The target was an AlpA family transcriptional regulator from Succinatimonas hippei.

Target sequence: MPKEKLLRPKQTAEMLGCGVSTLWRWVKTLDNFPQPKKISSKITVWKESDLLSWIEQKFSKDEFHA

Starting nanobody (VHH), numbered sequentially rather than by an antibody scheme: QVQLVESGGGLVQAGGSLRLSCAVSGRTSSVLIVGWFRQAPGKEREFVATILWSSGSTLYADSVKGRFTISRDTAKNMVFLQMNSLKIEDTALYYCAVAERFPLGRERSESAYAYWGQGTQVTVSS

Here is the predicted structure of the unmutated complex.
């Protein structure tokens, strides 16, 4: 089975087109924004699949009403 | 860092079909979306279609919905635009373009795309 790709904060911010401080603000403020996981006391990551799912949702729905 | 080469343009009669190809090379691991845009003489470049590289989800301009289909081949790093039921107003120079960052609602805007090909001409005759 393919391994899940994990992205650190800087990589995640780059993928989302934002700065790292904006990334952390989105974690706290946006509904349904992908939440990071601590894999050790000093290492926090996002699953690429969660990020891609969020991107796909926004790709399809940003311009909809209702 | 990302290079794009379009091909498949040409002359076709109205009602006909063409398939455009876009070969993507260079840093292909960073590609997030690939789009097609077109520019008719004397007009601004306009959005045609775009595809999310990871899933294949698509968006289309209203003027081409039902007639054009964008697709991709991730193994060959290729994107295609199948154009059916062509109209004279589809005559344009067609460009493929890549975004490496999620444009957050600007998927239809050319400003969201960082890399562009040179274009391939499509001419539809009556």
């Amino acid at each position: 089975m393919p391994k899940e790709k994990l992205l650190r904060p800087k990589q995640t911010a780059e993928m989302l087109g934002c700065g790292v401080s904006t990334l952390w603000r989105w974690v706290k403020t946006l509904d349904n924004f992908p939440q990071p996981k601590k894999i050790s006391s000093k290492i926090t990551v996002w699953k690429e699949s969660d990020l891609l799912s969020w991107i796909e949702q926004k790709f399809s729905k940003d311009e909809f009403h209702a | 860092q990302v290079q794009l080469v379009e091909s498949g343009g040409g002359l076709v009669q109205a009602g006909g079909s063409l398939r455009l190809s876009c070969a993507v090379s260079g840093r292909t691991s960073s590609v997030l979306i690939v789009g097609w845009f077109r520019q008719a003489p004397g007009k601004e470049r306009e959005f045609v279609a775009t595809i999310l590289w990871s899933s294949g989800s698509t968006l289309y301009a209203d003027s081409v919905k039902g007639r054009f289909t964008i697709s991709r081949d991730t193994a060959k790093n290729m994107v295609f635009l199948q154009m059916n039921s062509l109209k004279i107003e589809d005559t344009a120079l067609y460009y493929c373009a890549v975004a490496e960052r999620f444009p957050l609602g600007r998927e239809r805007s050319e400003s969201a795309y960082a890399y562009w090909g040179q274009g391939t001409q499509v001419t539809v005759s009556s």

All structures and effects described here were computed from models of the binding interface, not measured.

## Variant 1: S57V/L59W/R101N

The predicted effect of S57V/L59W/R101N was strongly negative. In the starting design, which remained the reference, CDR2's Ser57 hydrogen-bonded to target Glu56 and joined Leu59 against target Phe59, while CDR3's Arg101 lay on target Gly17. The variant could not be placed reliably. Valine lacks serine's hydroxyl and tryptophan needs far more room than leucine, but no swap could be blamed individually.

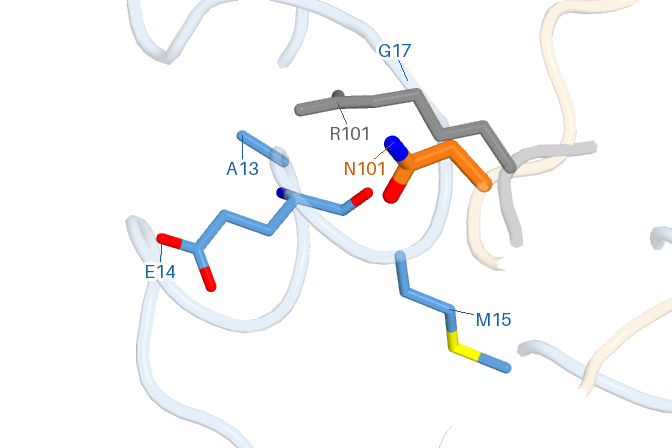
R101N near target Glu14, Met15 and Gly17, with the old side chain gray, the new one orange and target residues blue. Only one of the repeated predictions is pictured each time, with dashes for its possible hydrogen bonds; some don't hold up in repeat predictions, and the text doesn't count them.

## Variant 2: L52Y

With L52Y in CDR2, predicted affinity was much lower. The binder's Leu52 had nestled against target Ile55, Glu56 and Phe59, and tyrosine left the binding mode uncertain. A long, rigid ring was probably too much for a space that suited a compact aliphatic group.

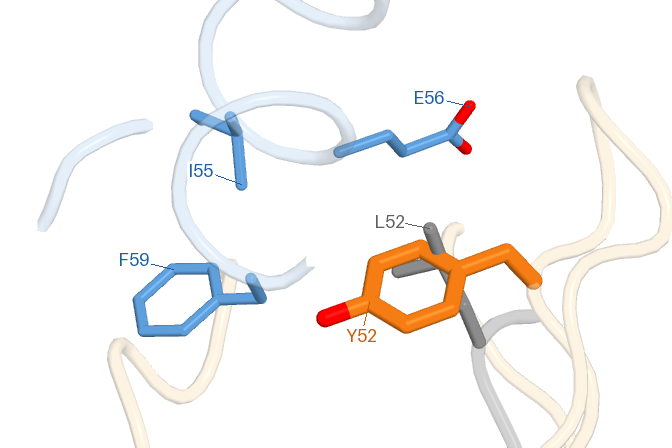
L52Y beside target Ile55, Glu56 and Phe59.

## Variant 3: G105L

G105L in CDR3 was computed to be unfavorable. Binder Gly105 had no consistent target contact to lose, yet the leucine version gave no dependable complex. The contacts did not explain this, though the loop may have needed glycine's small size or backbone freedom.

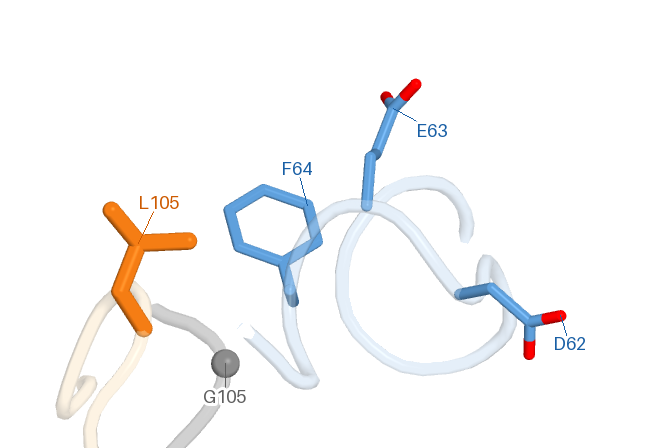
G105L near target Asp62, Glu63 and Phe64.

## Variant 4: S55H/S57T/R101Q

S55H/S57T/R101Q had a positive predicted effect and became the reference. Binder position 55 traded its hydrogen bond to target Glu56 for histidine's contact with target Leu52 and Glu56. Binder Thr57 kept its own bond to Glu56 and rested against target Glu56, Phe59 and Ser60, plausibly because threonine adds a methyl while retaining the hydroxyl.

In CDR3, Gln101 stayed on target Gly17 and gained a hydrogen bond to the backbone of target Glu14, although binder Phe102 lost contact with target Phe59. The credit belonged to the swaps as a group.

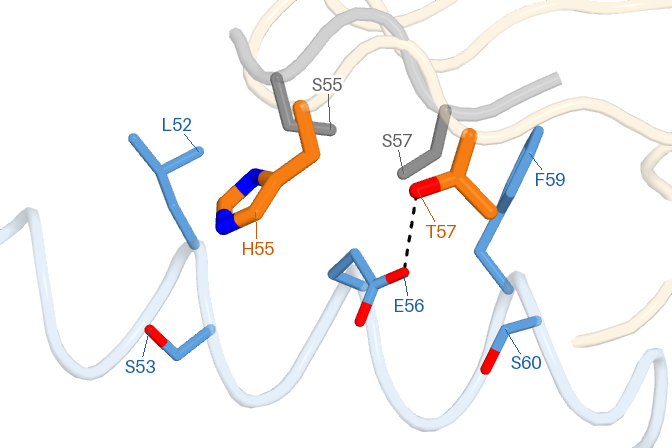
S57T and S55H with target Leu52, Glu56, Phe59 and Ser60.

## Variant 5: I33A

Predicted affinity was far lower for I33A in CDR1. Binder Ile33 had been part of the cluster around target Phe59, and with alanine no convincing arrangement emerged. A lone methyl presumably could not reach the ring, leaving a gap in the hydrophobic packing.

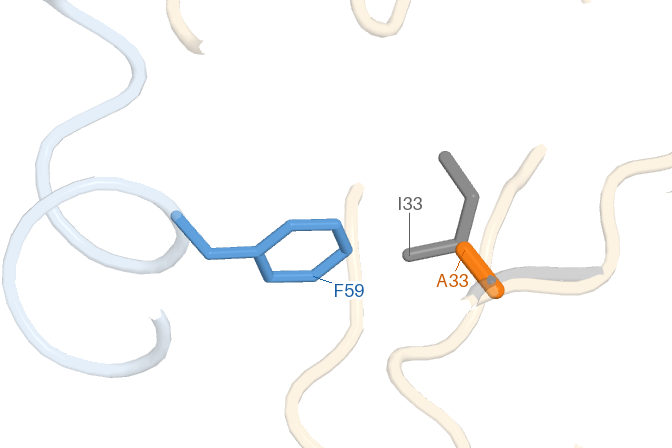
I33A, laid onto the earlier design's pose, next to target Phe59.

## Variant 6: H55G/L104F

The pair H55G/L104F was computed to be highly unfavorable. Binder His55 had covered target Leu52 and Glu56, whereas glycine only grazed Glu56, and binder Thr57 also lost its packing there. In CDR3, Leu104 had touched target Trp26 and Phe64; phenylalanine kept Trp26 but exchanged Phe64 for Leu16 and Trp54. Either the thinner CDR2 surface or the stiffer side chain at 104 could have been responsible.

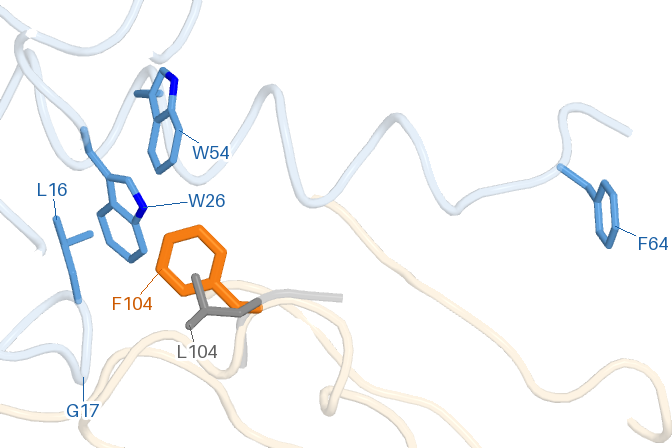
L104F among target Leu16, Trp26, Trp54 and Phe64.

## Variant 7: F102G

F102G in CDR3 had a large negative predicted effect. Binder Phe102 had made a backbone-to-backbone hydrogen bond with target Met15 and set its ring against target Leu16, Trp54, Ile55 and Lys58. With glycine, the model found no trustworthy placement. Glycine can still make backbone bonds, so the likely cost was an emptied hydrophobic patch, perhaps with a floppier loop.

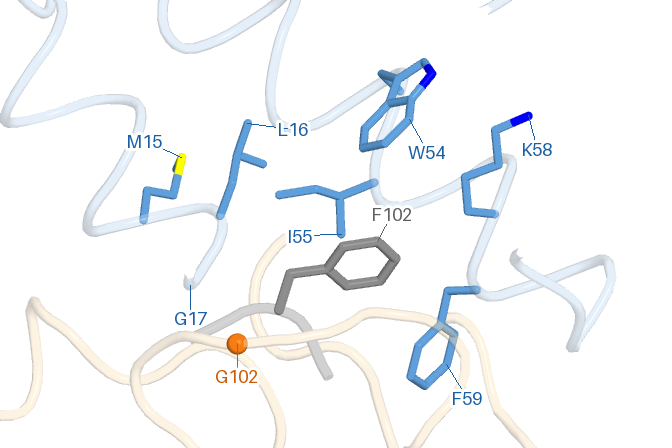
F102G, laid onto the earlier design's pose, with target Met15, Leu16, Trp54, Ile55 and Lys58.

## Variant 8: I33M/Q101R/F102P

For I33M/Q101R/F102P, predicted affinity was again much lower. The swaps altered the binder residues serving target Phe59 (Ile33), the target Glu14 backbone (Gln101) and the patch around target Leu16 (Phe102), and the resulting complex was poorly defined. Proline, lacking both an aromatic ring and a backbone NH, was a reasonable suspect, but it was not tested alone.

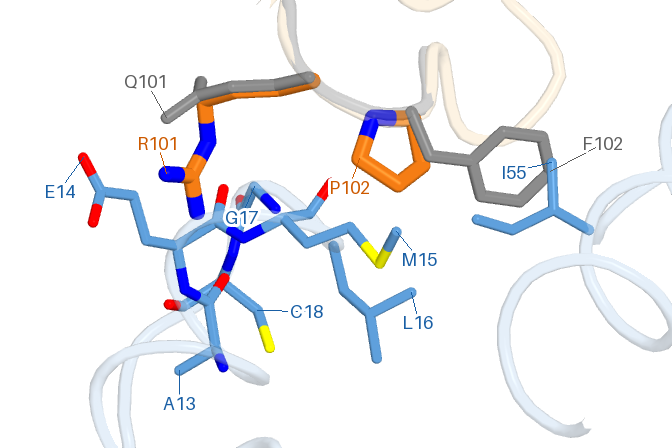
F102P and Q101R, laid onto the earlier design's pose, near target Glu14, Met15, Leu16 and Ile55.

## Variant 9: L104M

L104M was computed to be favorable and was carried forward in the new reference. Binder Met104 touched target Trp26 and Phe64, just as leucine had, so the contacts alone did not explain the gain. Methionine is unbranched and flexible, and its polarizable sulfur interacts well with aromatic rings, which may have allowed a closer fit.

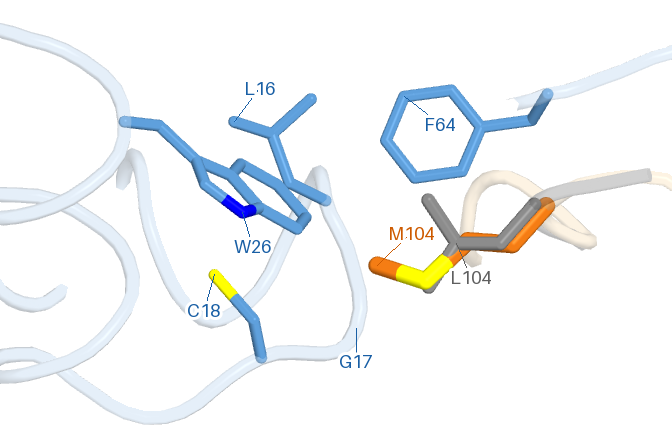
L104M with target Leu16, Trp26 and Phe64.

## Variant 10: L59P

The predicted effect of L59P was sharply negative. Binder Leu59, at the end of CDR2, had leaned on target Phe59 and Asp62, and proline left the docking unresolved. Besides shortening the side chain, proline restricts the backbone and may have distorted the strand facing the target's ring.

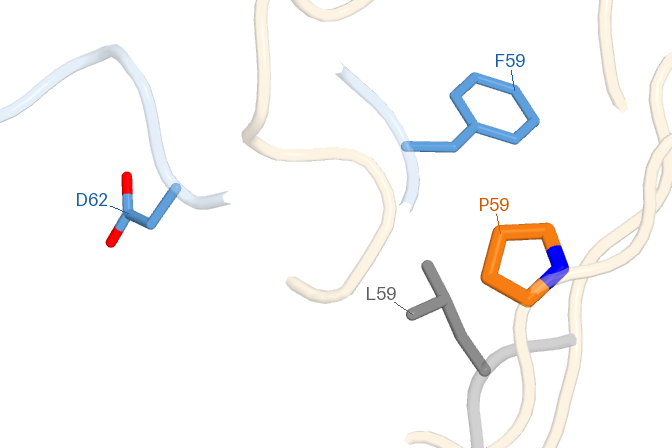
L59P beside target Phe59 and Asp62.

## Variant 11: L32V/M104W

L32V/M104W gave a far lower predicted affinity. CDR1's Leu32 had contacted target Ile55, while valine merely brushed target Met15. Binder Trp104 kept target Trp26, reached Trp54 and hydrogen-bonded to the Leu16 backbone, but lost methionine's contact with Phe64.

Binder Thr57 and Leu59 also lost packing against target Glu56 and Asp62, respectively. The new hydrogen bond and the easing of a like-charge approach between binder Glu107 and target Asp62 apparently did not offset these losses.

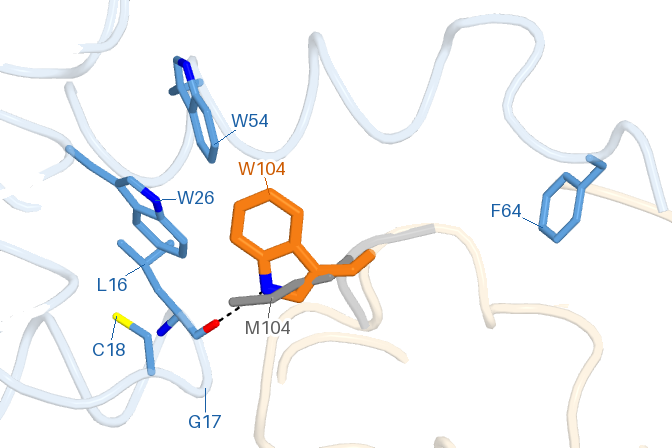
M104W among target Leu16, Trp26, Trp54 and Phe64.

## Variant 12: T58I

T58I in CDR2 left predicted affinity essentially unchanged and was not adopted here. Threonine and isoleucine both made only glancing contact with target Phe59. Added hydrophobicity probably achieved little because this side chain sat at the margin of the interface.

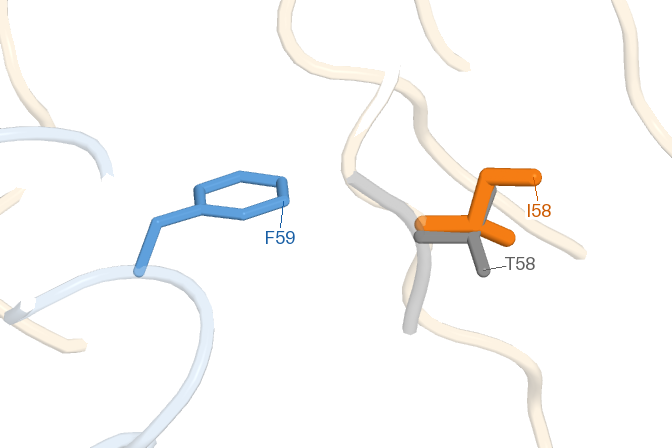
T58I near target Phe59.

## Variant 13: V31N/H55S/M104P

V31N/H55S/M104P was computed to be very unfavorable. CDR1's Val31 had no stable target contact, but binder His55 had met target Leu52 and Glu56, and binder Met104 had met target Trp26 and Phe64. The variant had no well-defined binding mode. Shortening both contacting side chains while stiffening CDR3 with proline may have been the cause.

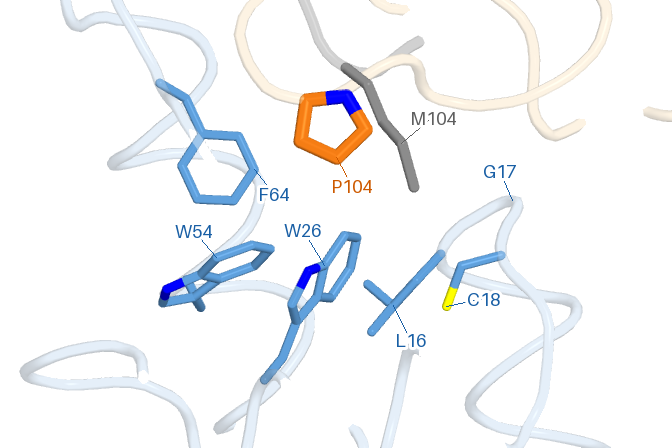
M104P with target Trp26, Trp54 and Phe64.

## Variant 14: L59R/Q101F/R108Q

The combination L59R/Q101F/R108Q had a strongly negative predicted effect. Binder Arg59 retained leucine's contacts with target Phe59 and Asp62 and added a hydrogen bond to the Asp62 backbone. However, binder Phe101 lay against target Glu14 and Met15 without glutamine's bond to the Glu14 backbone. CDR3's Arg108 had formed a salt bridge with target Asp62, which neutral glutamine did not replace. The lost polar interactions likely outweighed the new one.

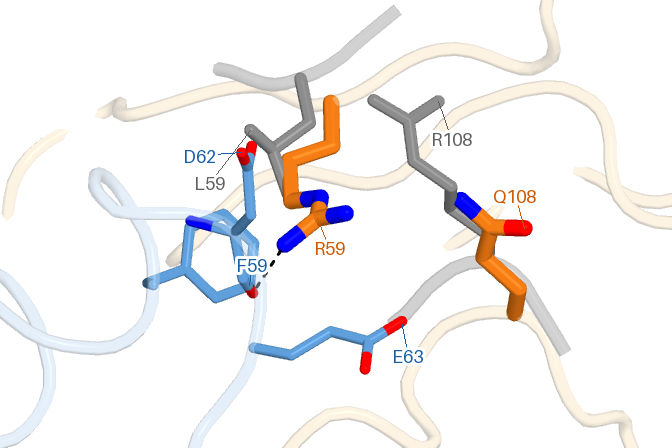
L59R and R108Q around target Phe59 and Asp62.

## Variant 15: T58I/E107Q

Predicted affinity was higher with T58I/E107Q, and both swaps entered the reference. Binder Ile58 still only skimmed target Phe59. CDR3's Glu107 had touched that residue while holding its negative charge near target Asp62. Glutamine kept the packing, removed the repulsion and hydrogen-bonded to the backbone of target Phe59 and Lys61, as its amide can donate where a carboxylate cannot.

Binder Thr57 and Leu59 lost contact with target Ser60 and Asp62, respectively. Since T58I alone had been neutral, E107Q most likely supplied the gain.

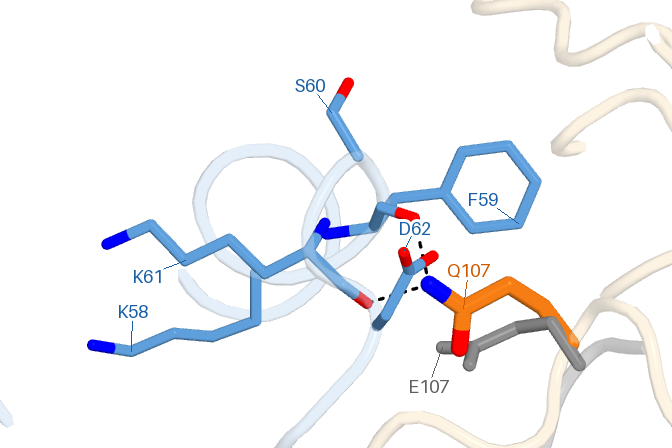
E107Q with target Phe59, Lys61 and Asp62.

## Variant 16: H55S/G105Y/Q107L

H55S/G105Y/Q107L was computed to be unfavorable. Binder Ser55 kept target Glu56 but lost target Leu52. Binder Gly105 had lightly touched the target from Lys61 to Phe64, whereas tyrosine found no lasting partner. Binder Leu107 contacted target Phe59 and Asp62 and bonded to Asp62 through its own backbone, but glutamine's hydrogen bonds were gone.

Elsewhere, binder Ser30 gained a hydrogen bond to target Glu48, and binder Val31 and Leu52 reached target Met15 and Ile55. These gains seemingly fell short, as binder Leu32 also left target Ile55 and binder Phe102 left target Trp54.

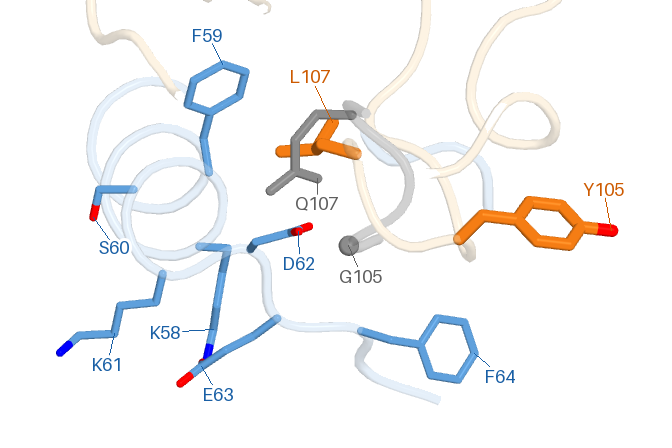
Q107L and G105Y along target Phe59, Lys61, Asp62 and Phe64.

## Variant 17: S54P/T57I

With S54P/T57I in CDR2, predicted affinity was far lower. Binder Pro54 lost serine's contact with target Leu52. Binder Ile57 lay against target Ile55, Glu56 and Phe59 but had no hydroxyl for threonine's bond to Glu56.

The nanobody shifted, and CDR3 gained contacts, including a backbone hydrogen bond between its Gly105 and target Glu63. Meanwhile, binder Leu52 and His55 came off target Glu56, and binder Leu32 off target Ile55, suggesting that CDR2 had helped set the overall orientation.

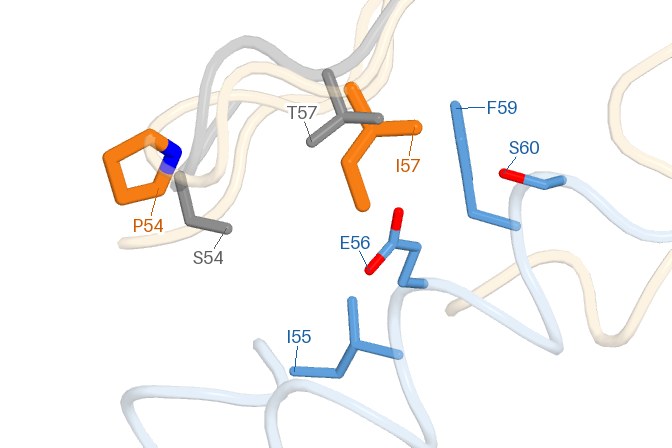
T57I and S54P near target Ile55, Glu56 and Phe59, with the old binder laid onto the new pose.

## Variant 18: L32R

L32R in CDR1 produced a large negative predicted effect. Binder Leu32 had rested on target Ile55, and the arginine variant could not be positioned with any certainty. A long, charged side chain probably suited this nonpolar spot poorly.

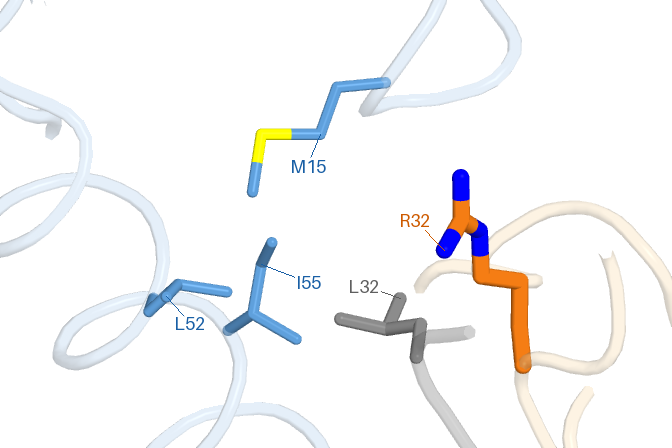
L32R near target Met15, Leu52 and Ile55.

## Variant 19: H55S/F102P/M104L

H55S/F102P/M104L was computed to be strongly unfavorable. Binder Ser55 hydrogen-bonded to target Glu56 in place of histidine's packing. Binder Pro102 kept target Leu16 and Ile55 but lost Trp54, Lys58, Phe64 and the backbone bond to Met15. Binder Leu104 touched target Trp54, Lys58 and Phe64 but left Trp26.

Binder Ser54 also lost target Leu52, and binder Gln101 its bond to target Glu14. Because Ser55 and Leu104 had been tolerated in the starting design, proline was the likeliest main cause.

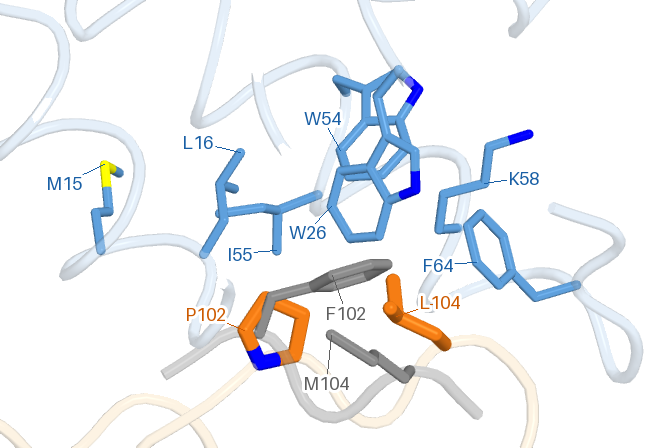
F102P and M104L among target Met15, Leu16, Trp26, Trp54 and Phe64.

## The final design and what the target wants

The best design was variant 15, carrying S55H/S57T/T58I/R101Q/L104M/E107Q. Its predicted affinity was much higher than the starting nanobody's, and its interface was modelled with confidence.

Final sequence: QVQLVESGGGLVQAGGSLRLSCAVSGRTSSVLIVGWFRQAPGKEREFVATILWSHGTILYADSVKGRFTISRDTAKNMVFLQMNSLKIEDTALYYCAVAEQFPMGRQRSESAYAYWGQGTQVTVSS

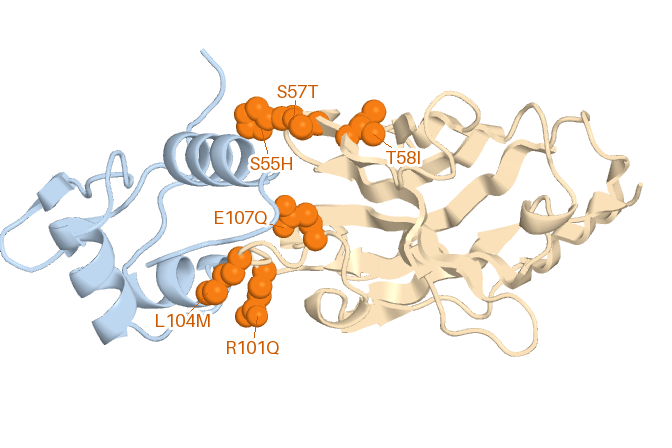
The final complex, with the target pale blue, the binder pale orange and side chains that differ from the start as orange spheres.

The predictions favored a snug, mostly nonpolar core. Binder Ile33, Thr50, Leu52 and Leu59 surrounded target Phe59, and binder Leu32 covered target Ile55. In CDR3, the preference was for aromatic Phe102 against target Leu16, Trp54 and Ile55, with its backbone bonded to target Met15, and for flexible Met104 against target Trp26 and Phe64.

Around that core, the models favored well-matched polar groups: a hydroxyl at binder 57 for target Glu56, neutral amides at 101 and 107 for the target backbone, and a positive charge at 108 for target Asp62. Histidine at binder 55 added packing. Much of this evidence came from combined swaps, so it is less certain position by position.

The predictions argued against shrinking binder 33 or 102, enlarging 52 or 105, and placing arginine at 32 or a negative charge near target Asp62. Every variant that introduced a proline, or an aromatic ring at 104, also had lower predicted affinity.